# Fitting an antibody to a surface of mixed chemistry

How does an antibody hold a surface that is greasy, polar and charged within the span of a few residues? This site sets a loop rich in glycine and serine beside exposed hydrophobic side chains and a cluster of positive charges. It belongs to a putative HTH-type transcriptional regulator from Eubacteriales, of which we may be seeing just one domain.

The target: MDVEIKIDKNIETTKIVIYTKEMTDDISDLACKLSSNPSTIIMGFKDEKVFLLNRDDIFRFYTENNKIFASCLNENFKVKYRLYELEENLNGTSFIRISNSKIANFNKVSSLDMGISGTISLKFKNGDITFVSRRYVDKIKKYLNL

The starting antibody Fv: VH: EVQLVQSGAEVKKPGASVKVSCKASGYTFTNYYYYWVRQAPGQGLEWIGEIFAEDGETNFNEKFKSRATLTVDTSTSTAYLELSSLRSEDTAVYYCARAGNPGYWGQGTLVTVSS VL: DIQMTQSPSSLSASVGDRVTITCKASQNINKWLAWFQQKPGKAPKGLIYSASTLVSGVPSRFSGSGSGTDFTLTISSLQPEDFATYYCQQVNIIPFTFGQGTKVEIK

This is the structural model for those sequences.
């Protein structure tokens, strides 16, 4: 295993990227050992690379073409969890299911609007807007003491 | 500019079906709920149902649930209301609207049901 | 279904008058109420949401108040373009029912 360290003064947070042909138990164990808090790490997949995503940097999880993605500030990463697994694993956190196809991180919501039609729209820090589906509105209202 | 443009007026016989279209422009179609309201001549407004354009989830006023079908076509940014087993009391102007703030309404589609 | 009852069903008023329309819900809807204006042959136009928040671009002479079951739309100084029918709508529990409407006519 070769190790390379690249110094870039524009980096705000130190990142570790593992290049591997396939995911193995040894690689998974290494990723866990390198994480300062493994319960907050989500594995993301992009361009045949595995990224260790900090949960707190994720804006939302969403479904697109039967694949689940984690949306970060400027990038989207595929995740190998199903949406219901993410909902269960993130129970009690700021990640709340808002539709059949989305989980939102309320720590990344910049504003919300209770529109004319009795639904809730969320605006994220990056300007993206999404709607809470009708069946989740009552849960979200309770969560926010609205 | 946000717009909802509906299909033209329809004349139907009792027992027939009608399909009203609502074409959206000026924004991302899939981010919104679209809902349908009707108004019989000289009467008030009646909420029919809604559809979430992202996943096709629908909710209905129980009065219409057995006869109404709501669909979307994301490739054309168009929502549809289909109402079957038409009766004379279904004669009304049918409106589509986009949920949210501000809300936007189509111009309305007159459906006339007469024998 | 939540029934929405508006009062009055119609009224006659002059330009400059203060107009008050009330809307009563058959059960608690918190603040989840909207007000609409409709002119003959036109689609409804949103005025107020969440009982008291003005839709962007709506003149400040329109105001809304209330919570729970009792709600009020007020036009502080009626203008010629305000002669229309006004509807409340609850947006708390499906189906999102409308009041029967209040027609505001020129005196």
């Amino acid at each position: 295993m070769d190790v390379e360290i690249k110094i870039d003064k524009n980096i705000e947070t130190t990142k570790i990227v593992i290049y591997t042909k396939e995911m193995t138990d040894d690689i998974s164990d290494l990723a866990c050992k390198l994480s300062s808090n493994p319960s907050t790490i989500i594995m993301g997949f992009k361009d045949e690379k595995v990224f260790l995503l900090n949960r707190d940097d994720i804006f939302r999880f969403y479904t697109e073409n039967n694949k689940i993605f984690a949306s970060c500030l400027n990038e989207n990463f595929k995740v190998k969890y199903r949406l219901y697994e993410l909902e269960e694993n993130l129970n009690g956190t700021s990640f709340i299911r808002i539709s059949n196809s989305k989980i939102a991180n309320f720590n990344k919501v910049s504003s919300l609007d209770m529109g004319i039609s009795g639904t809730i729209s969320l605006k994220f820090k990056n300007g993206d807007i999404t709607f809470v589906s009708r069946r989740y509105v009552d849960k979200i209202k309770k969560y926010l003491n609205l | 500019e946000v717009q909802l443009v509906q299909s033209g007026a329809e004349v139907k016989k009792p027992g027939a079906s009608v399909k009203v279209s609502c074409k959206a422009s000026g924004y991302t179609f899939t981010n919104y709920y679209y809902y349908w309201v009707r108004q019989a001549p000289g009467q008030g407004l009646e909420w029919i149902g809604e559809i979430f354009a992202e996943d096709g989830e629908t909710n209905f006023n129980e009065k219409f649930k057995s006869r109404a079908t709501l669909t979307v076509d994301t490739s054309t940014s168009t929502a549809y209301l289909e109402l079957s087993s038409l009766r004379s009391e279904d004669t009304a102007v049918y409106y589509c609207a986009r949920a949210g703030n501000p809300g936007y309404w189509g111009q309305g589609t007159l459906v006339t049901v007469s024998s | 279904d939540i029934q929405m009852t508006q009062s009055p069903s119609s009224l006659s008023a002059s330009v400059g008058d203060r107009v008050t329309i009330t809307c009563k819900a058959s059960q608690n809807i918190n603040k989840w109420l909207a007000w609409f204006q409709q002119k003959p042959g036109k689609a409804p136009k949103g005025l107020i949401y969440s009982a008291s928040t003005l839709v962007s671009g709506v003149p400040s002479r329109f105001s809304g108040s209330g919570s729970g079951t009792d709600f009020t739309l007020t036009i502080s100084s009626l203008q010629p373009e305000d002669f229309a029918t006004y509807y409340c709508q609850q947006v708390n529990i499906i189906p999102f029912t409308f009041g029967q409407g209040t027609k505001v006519e020129i005196k």

Every structure and every judgement of binding here is computed, and none is measured. Numbering runs sequentially along each chain. Residues marked heavy or light are the antibody's, and all others are the target's.

At the outset, light F36, Y49 and V55 surround I116, heavy Y32 and F52 lie against F131, and heavy E50, E54 and E57 pair with R134, K102 and R135, respectively. We compare each trial with the reference, the best design so far.

## The second heavy loop and the I116 pocket

In trial 1, the binder is changed by heavy F52Y/D55E, and what follows is a predicted gain in binding. Heavy Y52 still rests on F131, and now hydrogen-bonds to its backbone and to K102. Heavy D55 only grazed N100, whereas the longer glutamate hydrogen-bonds to S99 and S101. Either may help, and both go into the reference.

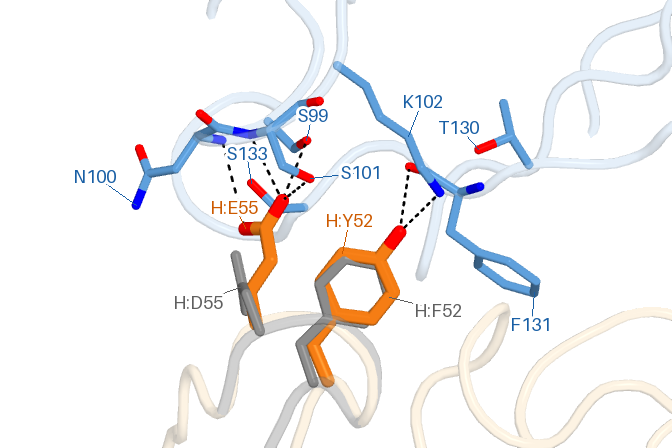
Heavy F52Y/D55E near S99, S101, K102 and F131, with old side chains gray, new ones orange and target residues blue. Throughout, dashed lines are the polar contacts of just the one model drawn; the text goes by what most predictions agree on, which may be fewer bonds.

When trial 2 introduces heavy G100S with light V55L, the modelled complex is about as tight as before. The serine, like the glycine, only brushes I116 and S117, and the leucine loosens the valine's contact with I116. Heavy N101 gains a bond to the I116 backbone, but several contacts with F131 go. We keep the reference.

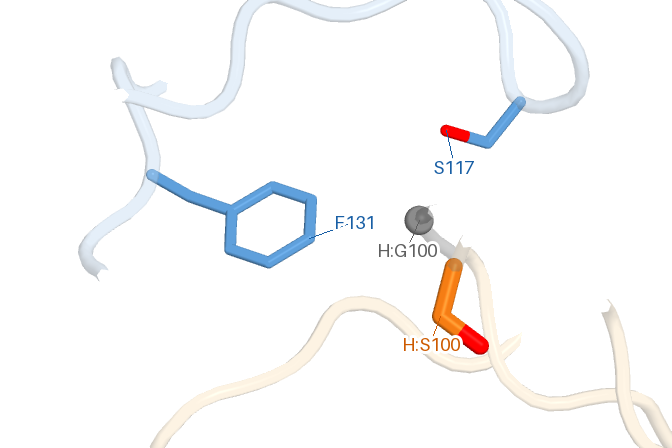
Heavy G100S beside S117 and F131.

Predicted binding after heavy E54D/G100S, trial 3, remains comparable. The shorter acid still forms the salt bridge with K102, and the serine again adds little. Neither is kept.

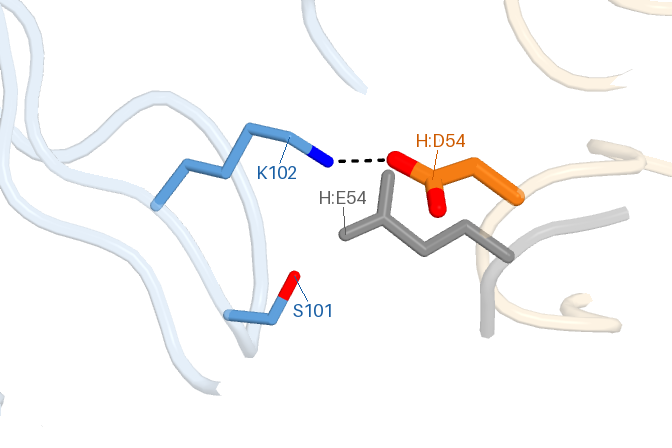
Heavy E54D beside S101 and K102.

## Between S117 and R134

The computed verdict on trial 4, heavy Y35L with light F96L, is steady, and the reference stands. Heavy L35 takes over the tyrosine's packing on S117, while light L96 largely gives up the phenylalanine's contact with R134. Neither ring seems essential.

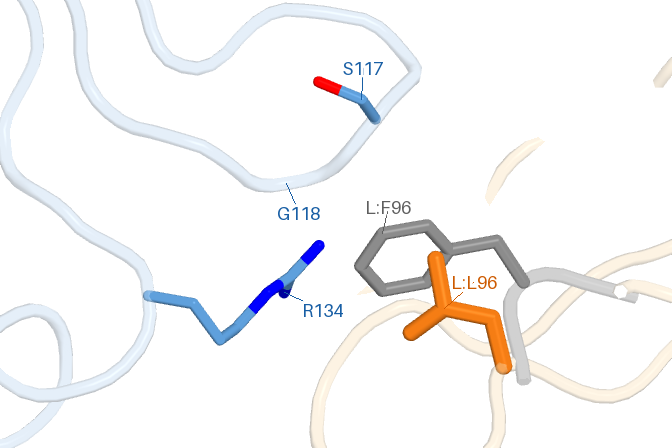
Light F96L near S117, G118 and R134.

With heavy Y35H and light F96Y in place for trial 5, the binder is predicted to fall far short of the reference. No reliable pose emerges, so we have no new contacts to read. Since leucines are tolerated at both positions, added polarity between S117 and R134 may be the trouble.

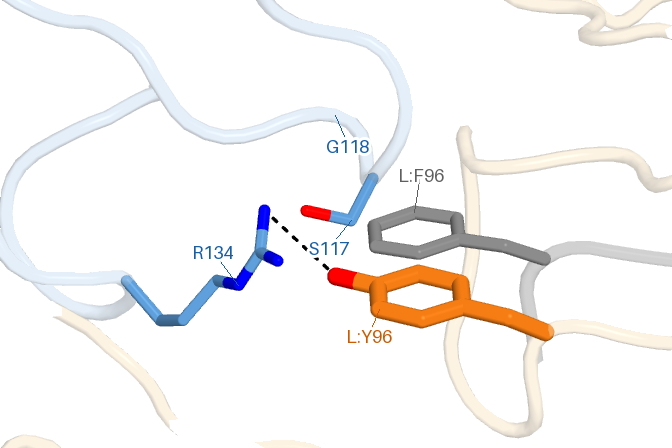
Light F96Y near S117, G118 and R134.

## The polar rim and F131

Trial 6 changes the binder by heavy E54Y and light Y49N, with no net effect predicted. Heavy Y54 trades the K102 salt bridge for packing on S101 and K102 and a bond to the T63 backbone. Light N49 lets go of D113 and G115 but bonds to the I116 backbone. The exchanges may cancel, and neither is adopted.

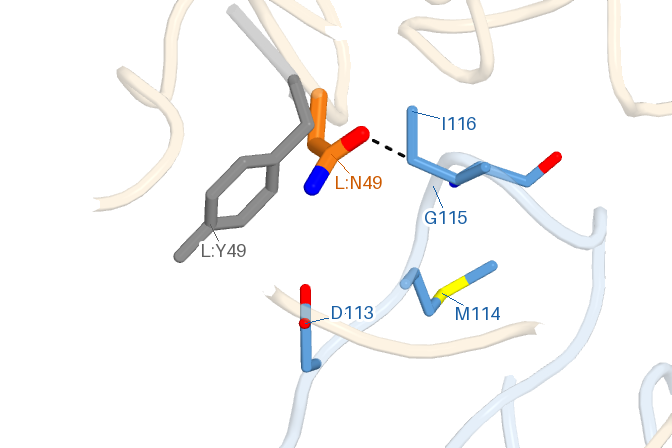
Light Y49N along D113, M114, G115 and I116.

When heavy E55S/E57D is introduced in trial 7, the complex is predicted to be far weaker, with no dependable pose. Heavy E55 was bonding to S99 and S101, while heavy E57 was only skimming S133 to R135. Losing the reach of heavy E55 is therefore the likelier cause, though both side chains shorten together.

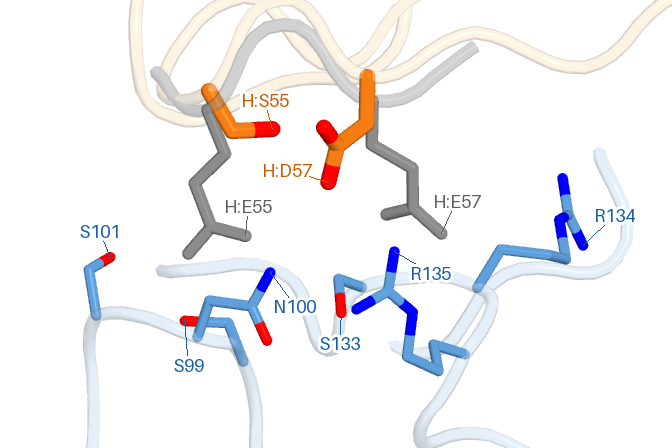
Heavy E55S/E57D near S99, S101, S133, R134 and R135.

Modelled binding after heavy Y33F/Y52E, trial 8, deteriorates. Heavy F33 still packs on T119 and S133 but loses F131 and the bond to the R134 backbone. Heavy E52 finds no lasting partner, where the tyrosine engaged K102 and F131. Uncovering F131 plausibly explains the cost.

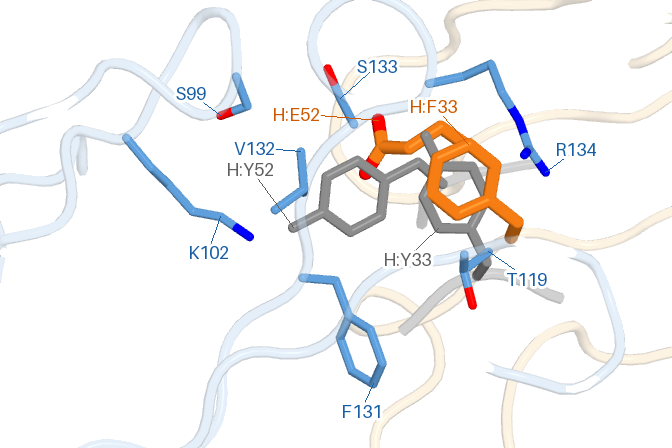
Heavy Y33F/Y52E near K102, T119, F131, S133 and R134.

For trial 9, heavy N31I/G103D, the predicted verdict is improved binding. Heavy N31 hardly reached I129, and isoleucine now packs against it, a natural hydrophobic match. Heavy D103 meets I116 where glycine made no stable contact, although that does not explain why an acid should suit. Both join the reference.

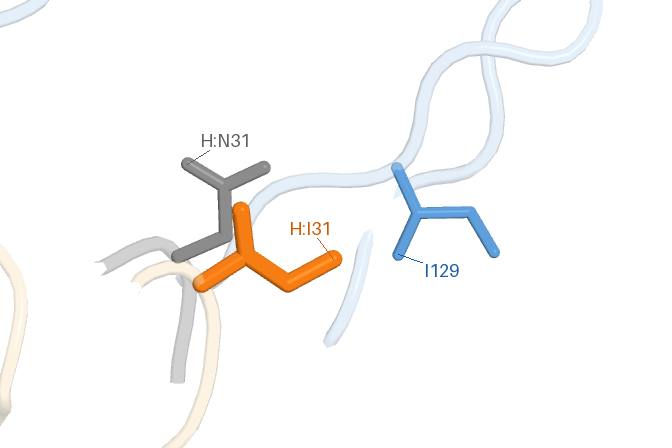
Heavy N31I beside I129.

With heavy Y33H and light V91T in trial 10, the binder appears in the prediction to outbind the reference. Each touches less than before: the histidine keeps only T119, and the threonine keeps S117 but leaves G118. Elsewhere, heavy E57 gains hydrogen bonds to S133 and the R135 backbone, and heavy G100 bonds backbone to backbone with I116. Perhaps the smaller ring lets neighbouring loops settle. We carry both forward.

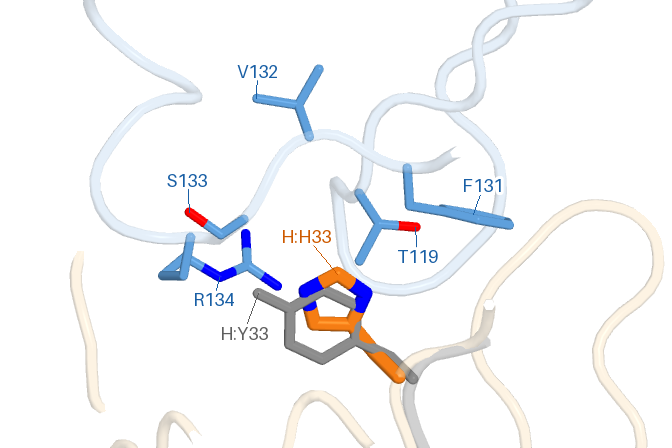
Heavy Y33H near T119, F131, S133 and R134.

## The loop from D113 to I116

In trial 11, the binder takes heavy G100V and light Y49F, and a large impairment is predicted. Heavy V100 packs on F131 but forfeits the backbone bond to I116. Light F49 keeps only I116, and D113 loses its bonds to both that position and heavy N101. A branched side chain may distort the third heavy loop in a way that serine earlier did not.

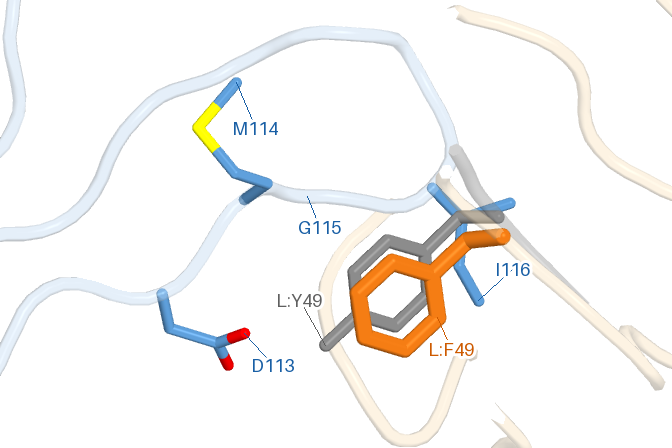
Light Y49F along D113, M114, G115 and I116.

When trial 12 brings in heavy N59E and light Y49H, the computed complex is essentially no tighter or weaker. Light H49 preserves the packing along the loop and bonds to the M114 backbone instead of D113. Heavy E59 and E57 both form salt bridges with R135, while heavy H33 leaves T119. The extra charge pairing brings no net gain, and the reference stays.

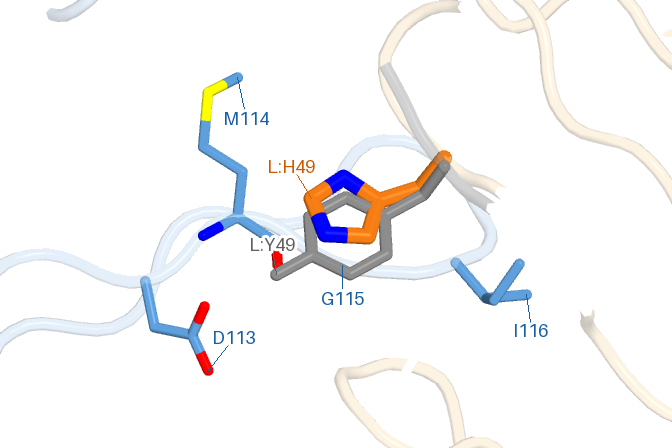
Light Y49H along D113, M114, G115 and I116.

Predicted binding after heavy H33N with light Y49T, trial 13, declines. The asparagine scarcely reaches T119, where histidine packed. The threonine bonds to the M114 and G115 backbones but gives up D113 and the tyrosine's packing. Lost surface contact at either position could be responsible.

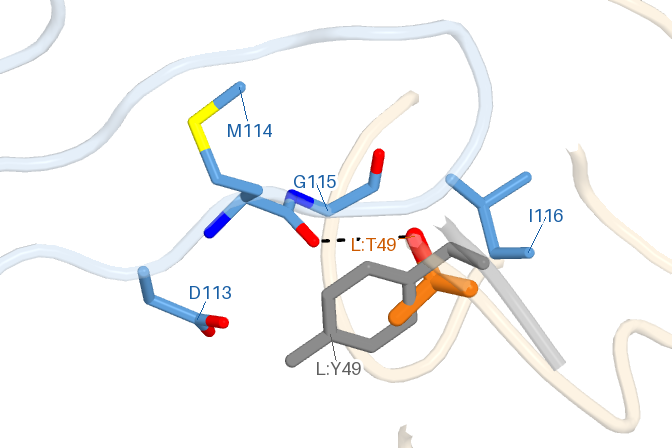
Light Y49T along D113, M114, G115 and I116.

The modelled verdict on trial 14, heavy E57D with light Y49L, is little change, and neither is retained. Heavy D57 loses the bonds to S133 and R135. Light L49 packs along M114 to I116 without bonding to D113, which also loses heavy N101. That tolerance points toward heavy E55S as the problem in trial 7 and heavy G100V in trial 11, though neither is tested alone.

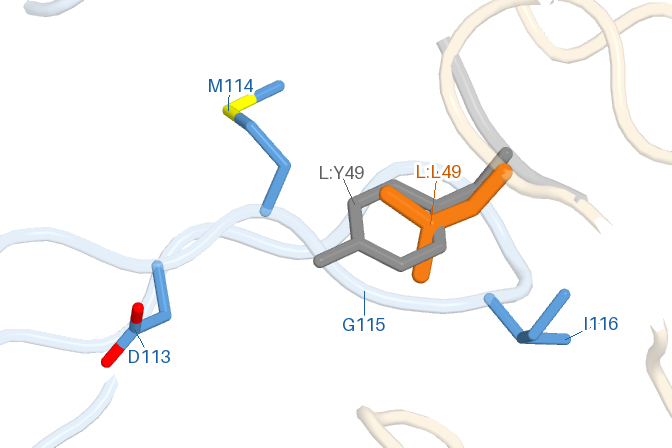
Light Y49L along D113, M114, G115 and I116.

## The basic residues and their neighbours

With heavy E57Y/A99F in trial 15, the binder is expected to underperform the reference badly, and no trustworthy pose is found. Heavy E57 was bonding to S133 and R135, and heavy A99 sat just at the edge of I116, S117 and T119. Crowding by a new ring is plausible, but we have no contacts to confirm it.

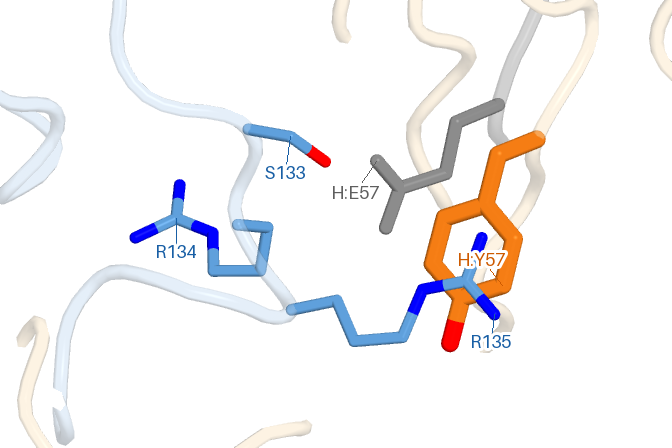
Heavy E57Y near S133, R134 and R135.

Trial 16 alters the binder by heavy E50Y and light Y49N, and predicted binding drops sharply. Heavy Y50 still packs on R134 but cannot form the salt bridge. Light N49 keeps G115 and I116 while losing D113 and M114. Because light Y49N was tolerated on an earlier reference, replacing the acid beside R134 is the stronger suspect.

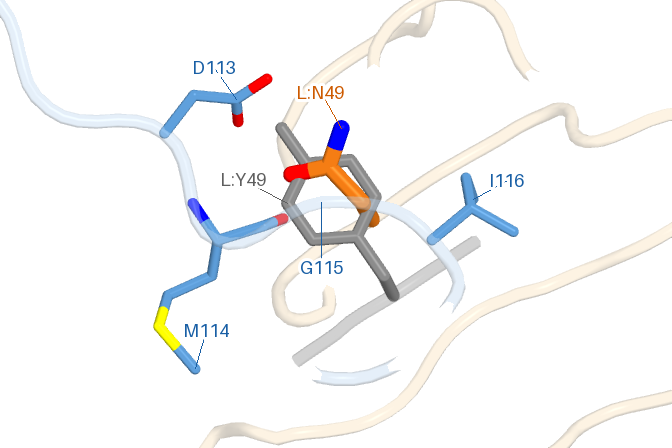
Light Y49N along D113, M114, G115 and I116.

When heavy Y52T/E54A is introduced in trial 17, the modelled complex is weaker. The threonine loses F131 and K102, the alanine loses the K102 salt bridge, and heavy G100 loses its bond to I116. Heavy position 54 has tolerated other changes, while both trials that remove heavy Y52 fare worse, so the missing tyrosine probably matters more.

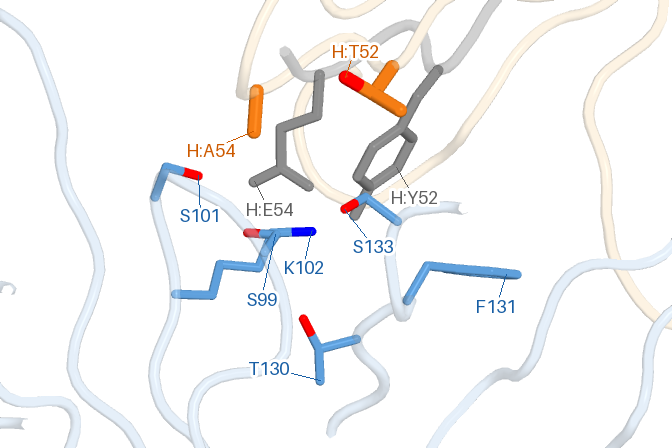
Heavy Y52T/E54A near S101, K102, F131 and S133.

## The interface as a whole

The best design is the one from trial 10, with heavy N31I/Y33H/F52Y/D55E/G103D and light V91T. It is predicted to bind far better than the start, with a confidently modelled interface.

Its sequence: VH: EVQLVQSGAEVKKPGASVKVSCKASGYTFTIYHYYWVRQAPGQGLEWIGEIYAEEGETNFNEKFKSRATLTVDTSTSTAYLELSSLRSEDTAVYYCARAGNPDYWGQGTLVTVSS VL: DIQMTQSPSSLSASVGDRVTITCKASQNINKWLAWFQQKPGKAPKGLIYSASTLVSGVPSRFSGSGSGTDFTLTISSLQPEDFATYYCQQTNIIPFTFGQGTKVEIK

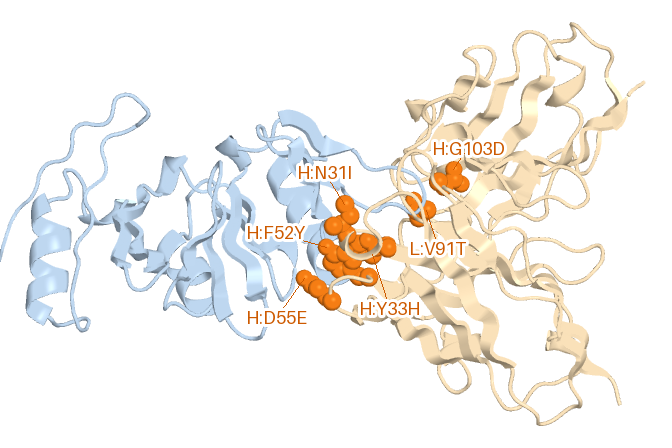
The final complex, with the target pale blue, the binder pale orange and side chains that differ from the start as orange spheres.

So what does this target want? Since mutations come in pairs, each assignment is an inference. On the polar side, the predictions favor an acid at heavy 50 for R134, a tyrosine at heavy 52 to cover F131 and reach K102, and a glutamate at heavy 55 for S99 and S101. Heavy 54 and 57 are more forgiving, with aspartate tolerated at either.

Around I116, they favor nonpolar packing from light F36 and V55, a side chain at light 49 that lies along the loop, and a small residue at heavy 100. Tyrosine, histidine and leucine all serve at light 49, so its bond to D113 seems optional. The favored design also has heavy I31, H33 and D103 and light T91, whose separate contributions remain unresolved.

The predictions argue against bulk at heavy 100 and perhaps heavy 99, against making heavy 35 and light 96 more polar together, and against giving up heavy E50, Y52 or E55.